Q: The target is an HTH LytTR-type domain-containing protein from Lactobacillaceae, and the binder is an 87-residue minibinder.

Target: MKVRVEVDPTLPAPEVVVRVPAETAETAALVKTLADIGGPAAQLTVSLRGHQERVVVADILFCESAGHQVMIHTADRVLTTRVPLYKLATELPATFVRASKSAILNSEQVASLSKSLTGNLVRFQHSHKQLYVSRRYYGALKRVLERKG

Starting design: NRRIPREAMRLTRRLLRALRRLERAGRGATEQDLDNMDEARGILVLMHNYVVAMERGNEEEARRKLGHFRNAARRFLRLFREYIRRQ

Co-folded model of the target and the binder:
Amino acid sequence: MKVRVEVDPTLPAPEVVVRVPAETAETAALVKTLADIGGPAAQLTVSLRGHQERVVVADILFCESAGHQVMIHTADRVLTTRVPLYKLATELPATFVRASKSAILNSEQVASLSKSLTGNLVRFQHSHKQLYVSRRYYGALKRVLERKG
Amino acid sequence: NRRIPREAMRLTRRLLRALRRLERAGRGATEQDLDNMDEARGILVLMHNYVVAMERGNEEEARRKLGHFRNAARRFLRLFREYIRRQ
Repeated sequence: MKVRVEVDPTLPAPEVVVRVPAETAETAALVKTLADIGGPAAQLTVSLRGHQERVVVADILFCESAGHQVMIHTADRVLTTRVPLYKLATELPATFVRASKSAILNSEQVASLSKSLTGNLVRFQHSHKQLYVSRRYYGALKRVLERKG
Repeated sequence: NRRIPREAMRLTRRLLRALRRLERAGRGATEQDLDNMDEARGILVLMHNYVVAMERGNEEEARRKLGHFRNAARRFLRLFREYIRRQ
């Protein structure tokens, strides 16, 4: 593996680019490890129609597929991206876990996981937004949340 | 306006009716029945988040959430109708 440093004074924070001839399980694990190093100030760049917006990864509550785009939710905003959800999942830290085939959530932002009339719901610490958890992902998510608390 | 559009209310009622029908299967629920329940419930949570956006006065977010809800609900109900017809 070749490693180099390129200095770009226009960058607001360090950037890591992994260039590979093909995606493998080893490459995916490397990218995940690098994403986990990013720290609380890490940002995700979201590009929409030629405009780039930045969001602090720690502020993300969840990401959800909506037709041809993915919606990235914070407490007060929704951003959109054309990056597929599976690719976003590889770029985000291990604290992001699957809630359904169409959604991932930030386990650091969860206030509760509970049953309700509409099924298994996640509530977040600083928002009234909710996220549904499908039956296939409920057990794994519950285990992650129990380890934290 | 803070009122829920008439179509969104109609779609919500149809989703709830679909859930009640699916829940009648009880122990006889197929994997597809269970997947349909998950999808319908998830779509209803989109409606909740639309209401949250409306209550906060976030017009752009509310519009996006309503669009997401309507598209998901219409698609689900169309496919669910076909699923029931084949039963």

How does this design sit on the target?

A: All structures and binding outcomes here are computed, not measured. The binder's second helix supplies most of the interface. Its Glu31 and Asp35 form salt bridges with target Arg135 and Arg136, while its Asp38, Arg41, Val45, His48, Asn49 and Val52 run along the target's stretch from Arg135 back to His128. The third helix reaches target Glu64, Ala66, His73 and Val78.

Q: What happens with R41H and V52Y?

A: The variant is a poorer predicted binder than the start. Binder His41 keeps arginine's contacts with target Thr118 and Tyr132 and adds a hydrogen bond to the Thr118 backbone. Binder Tyr52 rests against target His128, as valine does. These contacts don't explain the decline.

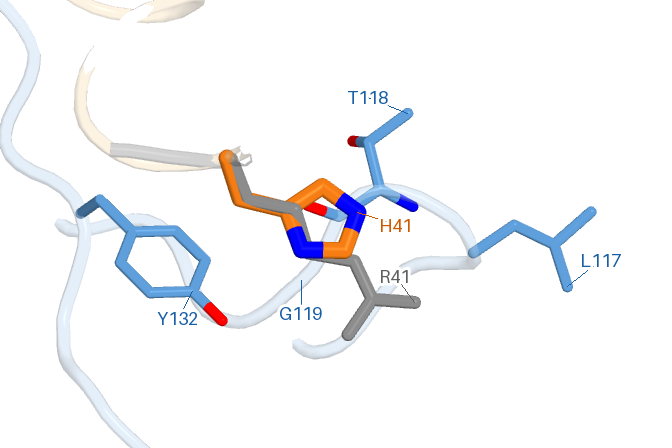
R41H is shown with the old side chain in gray, the new one in orange, and target residues, including Thr118 and Tyr132, in blue. These views use one predicted model apiece and draw its polar contacts as dashes; the text counts only contacts that most of the models share.

Q: And V45Q with H68N?

A: That scores far below the start, with no reliable placement of the binder. Originally, binder Val45 nestles among target Leu121, Gln130, Leu131 and Tyr132, and binder His68 hydrogen-bonds to the backbone of target Ser65. Polar glutamine may suit that largely hydrophobic patch badly, though either substitution could be responsible.

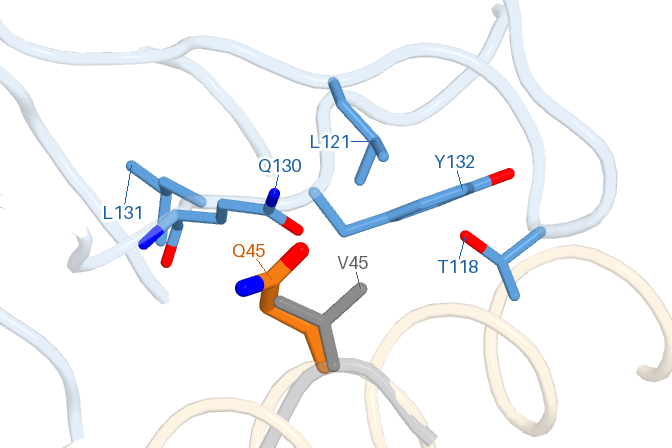
V45Q is overlaid on the earlier pose, near target Leu121, Gln130, Leu131 and Tyr132.

Q: What about D38L with H68W?

A: It comes out far behind the start in the prediction, and its pose is uncertain. Binder Asp38 hydrogen-bonds to target Tyr132 and the Arg135 backbone, which leucine's side chain cannot do. Tryptophan may also fit poorly where histidine lies against target Glu64 and Ala66.

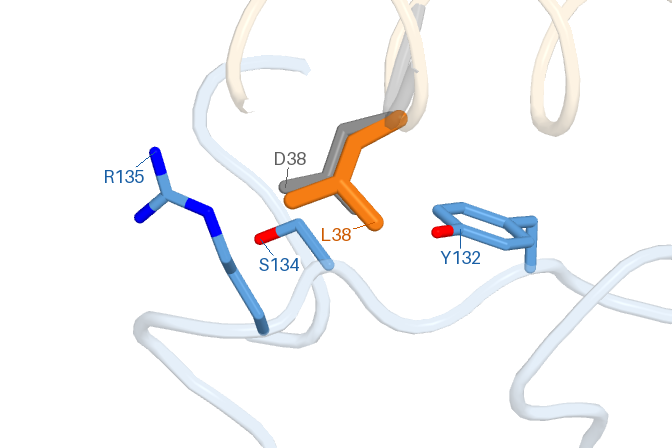
D38L is overlaid on the earlier pose, beside target Tyr132, Ser134 and Arg135.

Q: How do L34Q and H68K fare?

A: Against the start, the predicted effect is strongly negative. Binder Leu34 normally leans on target Arg135, and glutamine is less hydrophobic, while lysine replaces histidine's compact ring with a flexible, charged chain. Without a trustworthy pose, the new contacts are unknown.

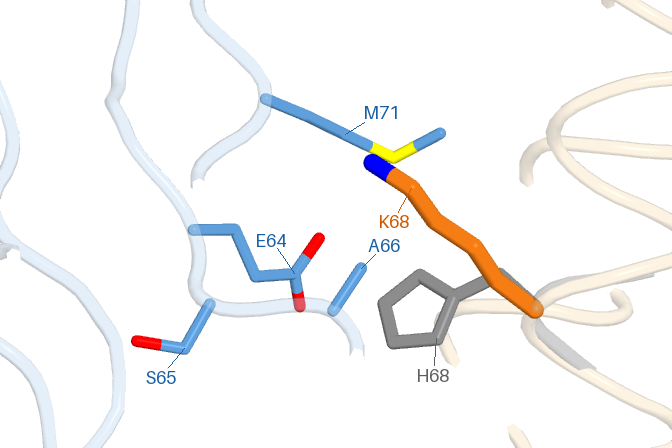
H68K is placed on the earlier pose, near target Glu64, Ser65 and Ala66.

Q: What do D38S and R64I do?

A: They give a much poorer predicted binder than the start, with no dependable pose. Serine may be too short for aspartate's hydrogen bonds. On the third helix, binder Arg64 donates a hydrogen bond to the backbone of target Val78, and isoleucine's side chain has no donor.

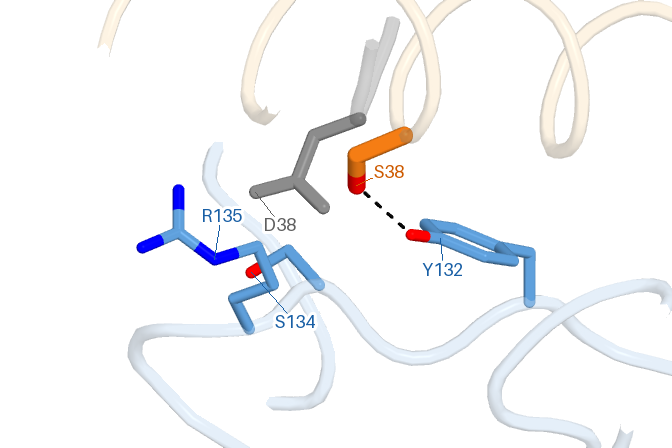
D38S appears with target Tyr132, Ser134 and Arg135.

Q: And H48Q with H68Y?

A: This variant scores far below the start. Binder His48 hydrogen-bonds to the backbone of target His128, whereas Gln48 only grazes target Thr118 and Gln130. Binder Tyr68 keeps the bond to target Ser65 but loses contact with Glu64. Binder Arg56 now meets target His128, while binder Arg64 releases target Val78. The lost hydrogen bonds plausibly contribute.

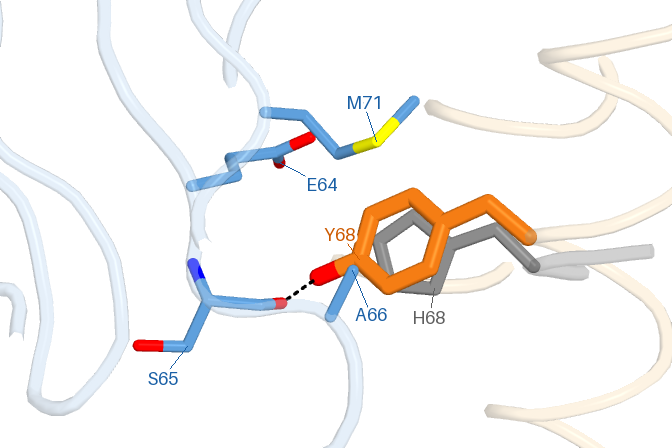
H68Y appears with target Glu64, Ser65 and Ala66.

Q: What about L11Y?

A: It is a better predicted binder than the start and becomes the current lead. Position 11 lies on the binder's first helix, where neither leucine nor tyrosine steadily touches the target, so direct contacts don't explain the gain.

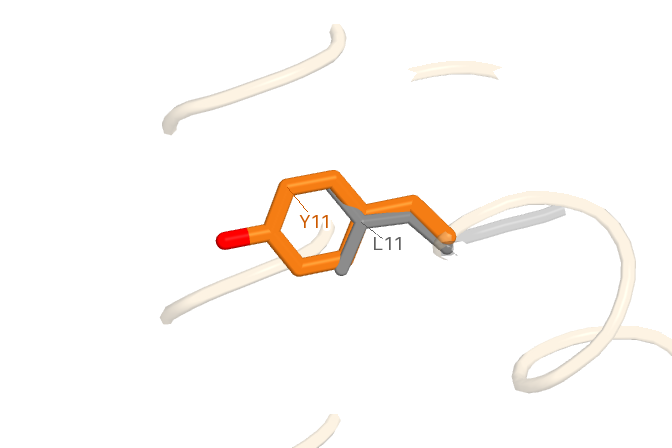
L11Y is shown with no target residue close enough to draw.

Q: With Tyr11 carried forward in the binder, what do H48R and R64Y do?

A: Their predicted effect is negative. Binder Arg48 keeps the backbone bond to target His128 and adds a hydrogen bond to Gln130. Binder Tyr64 trades arginine's hydrogen bond for packing against target Met71, Val78 and Thr80. Despite some gains elsewhere, binder Val45, Asn49 and Val52 lose contact with target Leu131, Lys129 and His128, respectively, which may matter more.

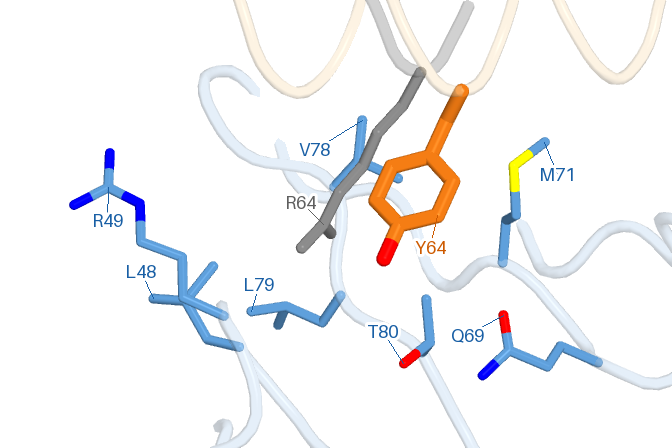
R64Y appears with target Met71, Val78 and Thr80.

Q: And R64Y alone?

A: It comes out behind the current lead in the prediction. Tyrosine removes a positive charge near target Arg49 and touches target Met71, but gives up the hydrogen bond to target Val78. In this setting, the exchange apparently doesn't pay.

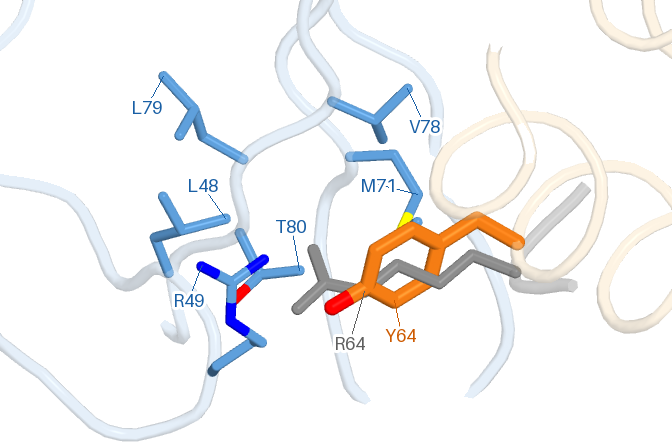
R64Y is shown near target Arg49, Met71 and Val78.

Q: How about R41F with A53D?

A: The pair scores far below the current lead. Binder Phe41 retains arginine's packing with target Thr118 and Tyr132. On the second helix, binder Ala53 has no steady partner, whereas Asp53 forms a salt bridge with target Lys129. Binder Glu61 loses its own bridge to that lysine, suggesting that the two acids compete.

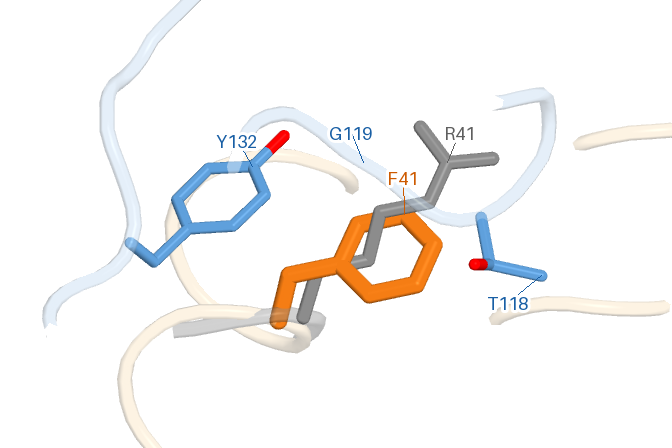
R41F appears with target Thr118, Gly119 and Tyr132.

Q: What does A53D do by itself?

A: It makes a poorer predicted binder than the current lead. Binder Asp53 only brushes target Val78 and Lys129, yet binder Glu61 still loses its salt bridge. Here the added charge seems to disrupt a pairing without replacing it.

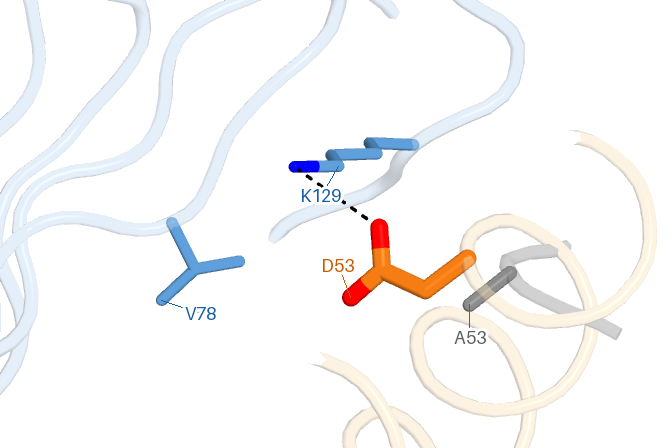
A53D is shown beside target Val78 and Lys129.

Q: And D38V with R56Y?

A: The prediction puts it far behind the current lead and leaves the pose unresolved. Binder Arg56 only skims target Ala75 and Asp76, so losing aspartate's hydrogen bonds is the likelier cause, though it isn't isolated.

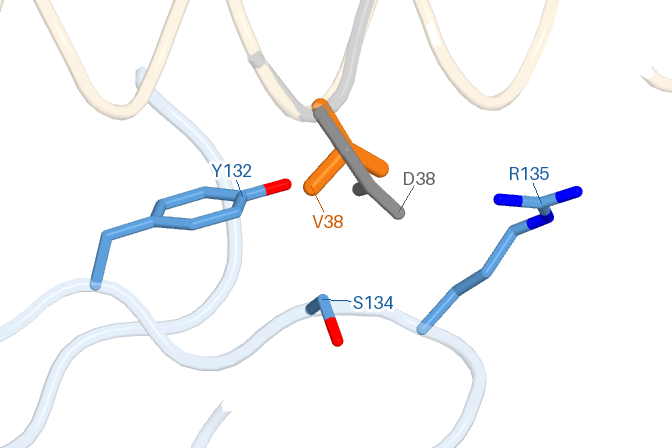
D38V is overlaid on the earlier pose, near target Tyr132, Ser134 and Arg135.

Q: What about L34Q with D38Y?

A: The predicted effect is strongly negative, and no convincing pose emerges. Both original binder residues engage target Arg135. Tyrosine can hydrogen-bond, but presumably cannot reproduce the geometry and charge of a small carboxylate.

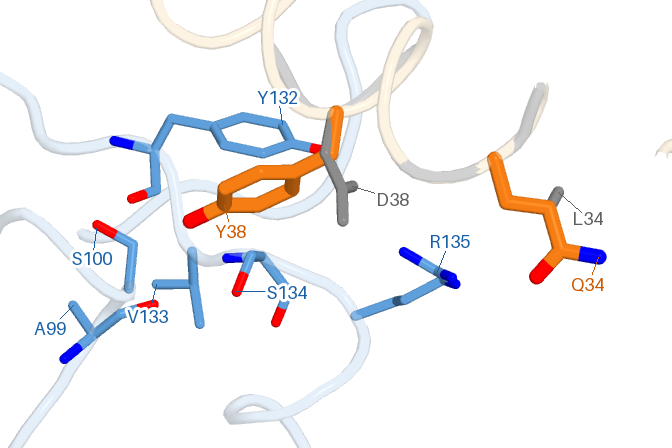
D38Y and L34Q are placed on the earlier pose, near target Tyr132, Ser134 and Arg135.

Q: How does R41F fare alone?

A: It scores below the current lead. Packing against target Thr118 and Tyr132 persists, and binder Arg64 even ceases to sit near the like-charged target Arg49. The contacts offer no clear cause.

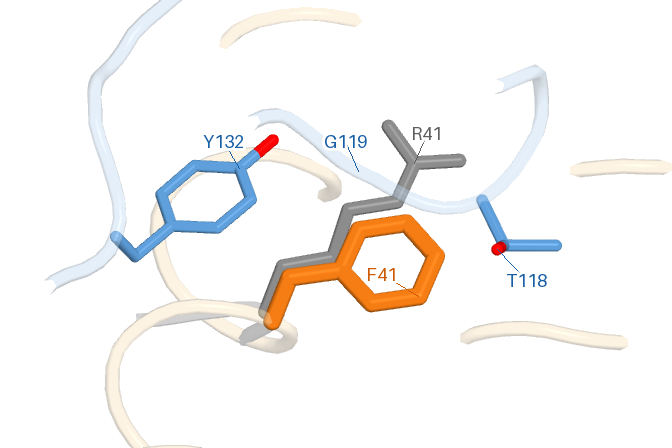
R41F is shown beside target Thr118 and Tyr132.

Q: And R24N with R41H?

A: This is a poorer predicted binder than the current lead. Position 24, on the binder's first helix, has no lasting target contact either way. Binder His41 again keeps the packing and adds a backbone bond to target Thr118. With both histidine and phenylalanine variants falling behind, arginine's reach or charge may be useful here.

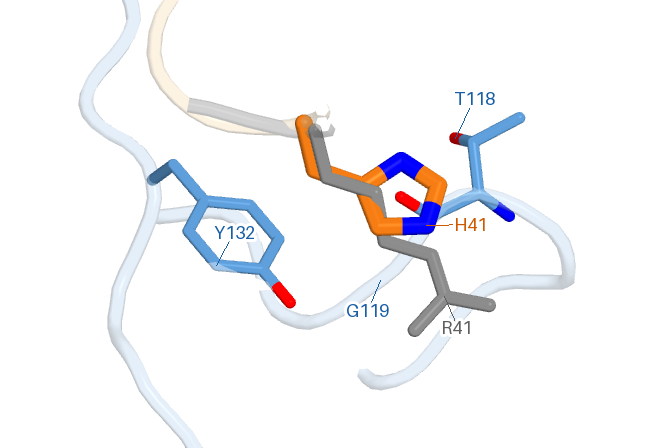
R41H appears with target Thr118, Gly119 and Tyr132.

Q: What happens with A53D and R64Y together?

A: The variant comes out ahead in the prediction and becomes the current lead, although each substitution alone falls behind. The binder shifts its pose. Its Asp53 hydrogen-bonds to target His128, where alanine has no partner, and its Tyr64 lies against target Arg49, replacing a like-charge encounter and the bond to target Val78.

Binder Leu46 gains packing with target Phe62 and Glu64, as does binder Asp35 with target Arg136. In exchange, binder His48 leaves target His128 and Gln130, and binder Arg41 stops packing against target Thr118. Together, the substitutions appear to favor an arrangement that neither reaches alone.

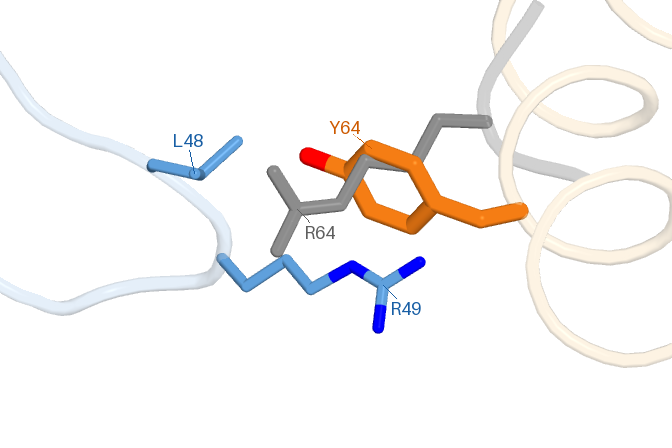
R64Y is shown near target Leu48 and Arg49, with the old binder overlaid on the new pose.

Q: Which design is best overall?

A: The one carrying L11Y, A53D and R64Y. It is a far better predicted binder than the start, with a confidently modelled interface.

Final design: NRRIPREAMRYTRRLLRALRRLERAGRGATEQDLDNMDEARGILVLMHNYVVDMERGNEEEARYKLGHFRNAARRFLRLFREYIRRQ

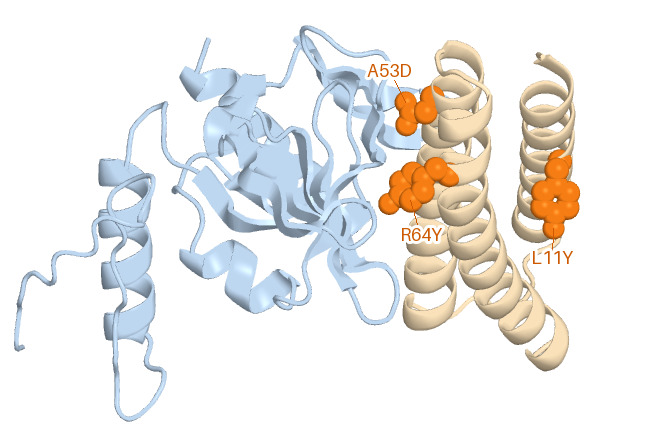
The whole final complex is shown with the target in pale blue, the binder in pale orange, and side chains that differ from the start as orange spheres.

Q: What does this target want from a binder?

A: The predictions favor acidic side chains at binder positions 31, 35 and 38, facing target Arg135 and Arg136, with Asp38 also bonding to target Tyr132. Along that helix, they favor arginine at 41, hydrophobic Val45 and Leu46 against the target's strands, and Asn49 bonding to the backbone of target Gln130. Binder Tyr11 helps without a steady contact.

Aspartate at 53 and tyrosine at 64 are favored only as a pair. In that pose, binder Glu60 and Glu61 form salt bridges with target Arg49, binder Arg75 pairs with target Glu64, and binder His68 rests on target Met71 and Val78.

The predictions discourage histidine or phenylalanine at binder position 41, and replacing binder Asp38, Val45 or His68. Every variant altering one of those three falls far behind, though each carries a second substitution that may share the blame.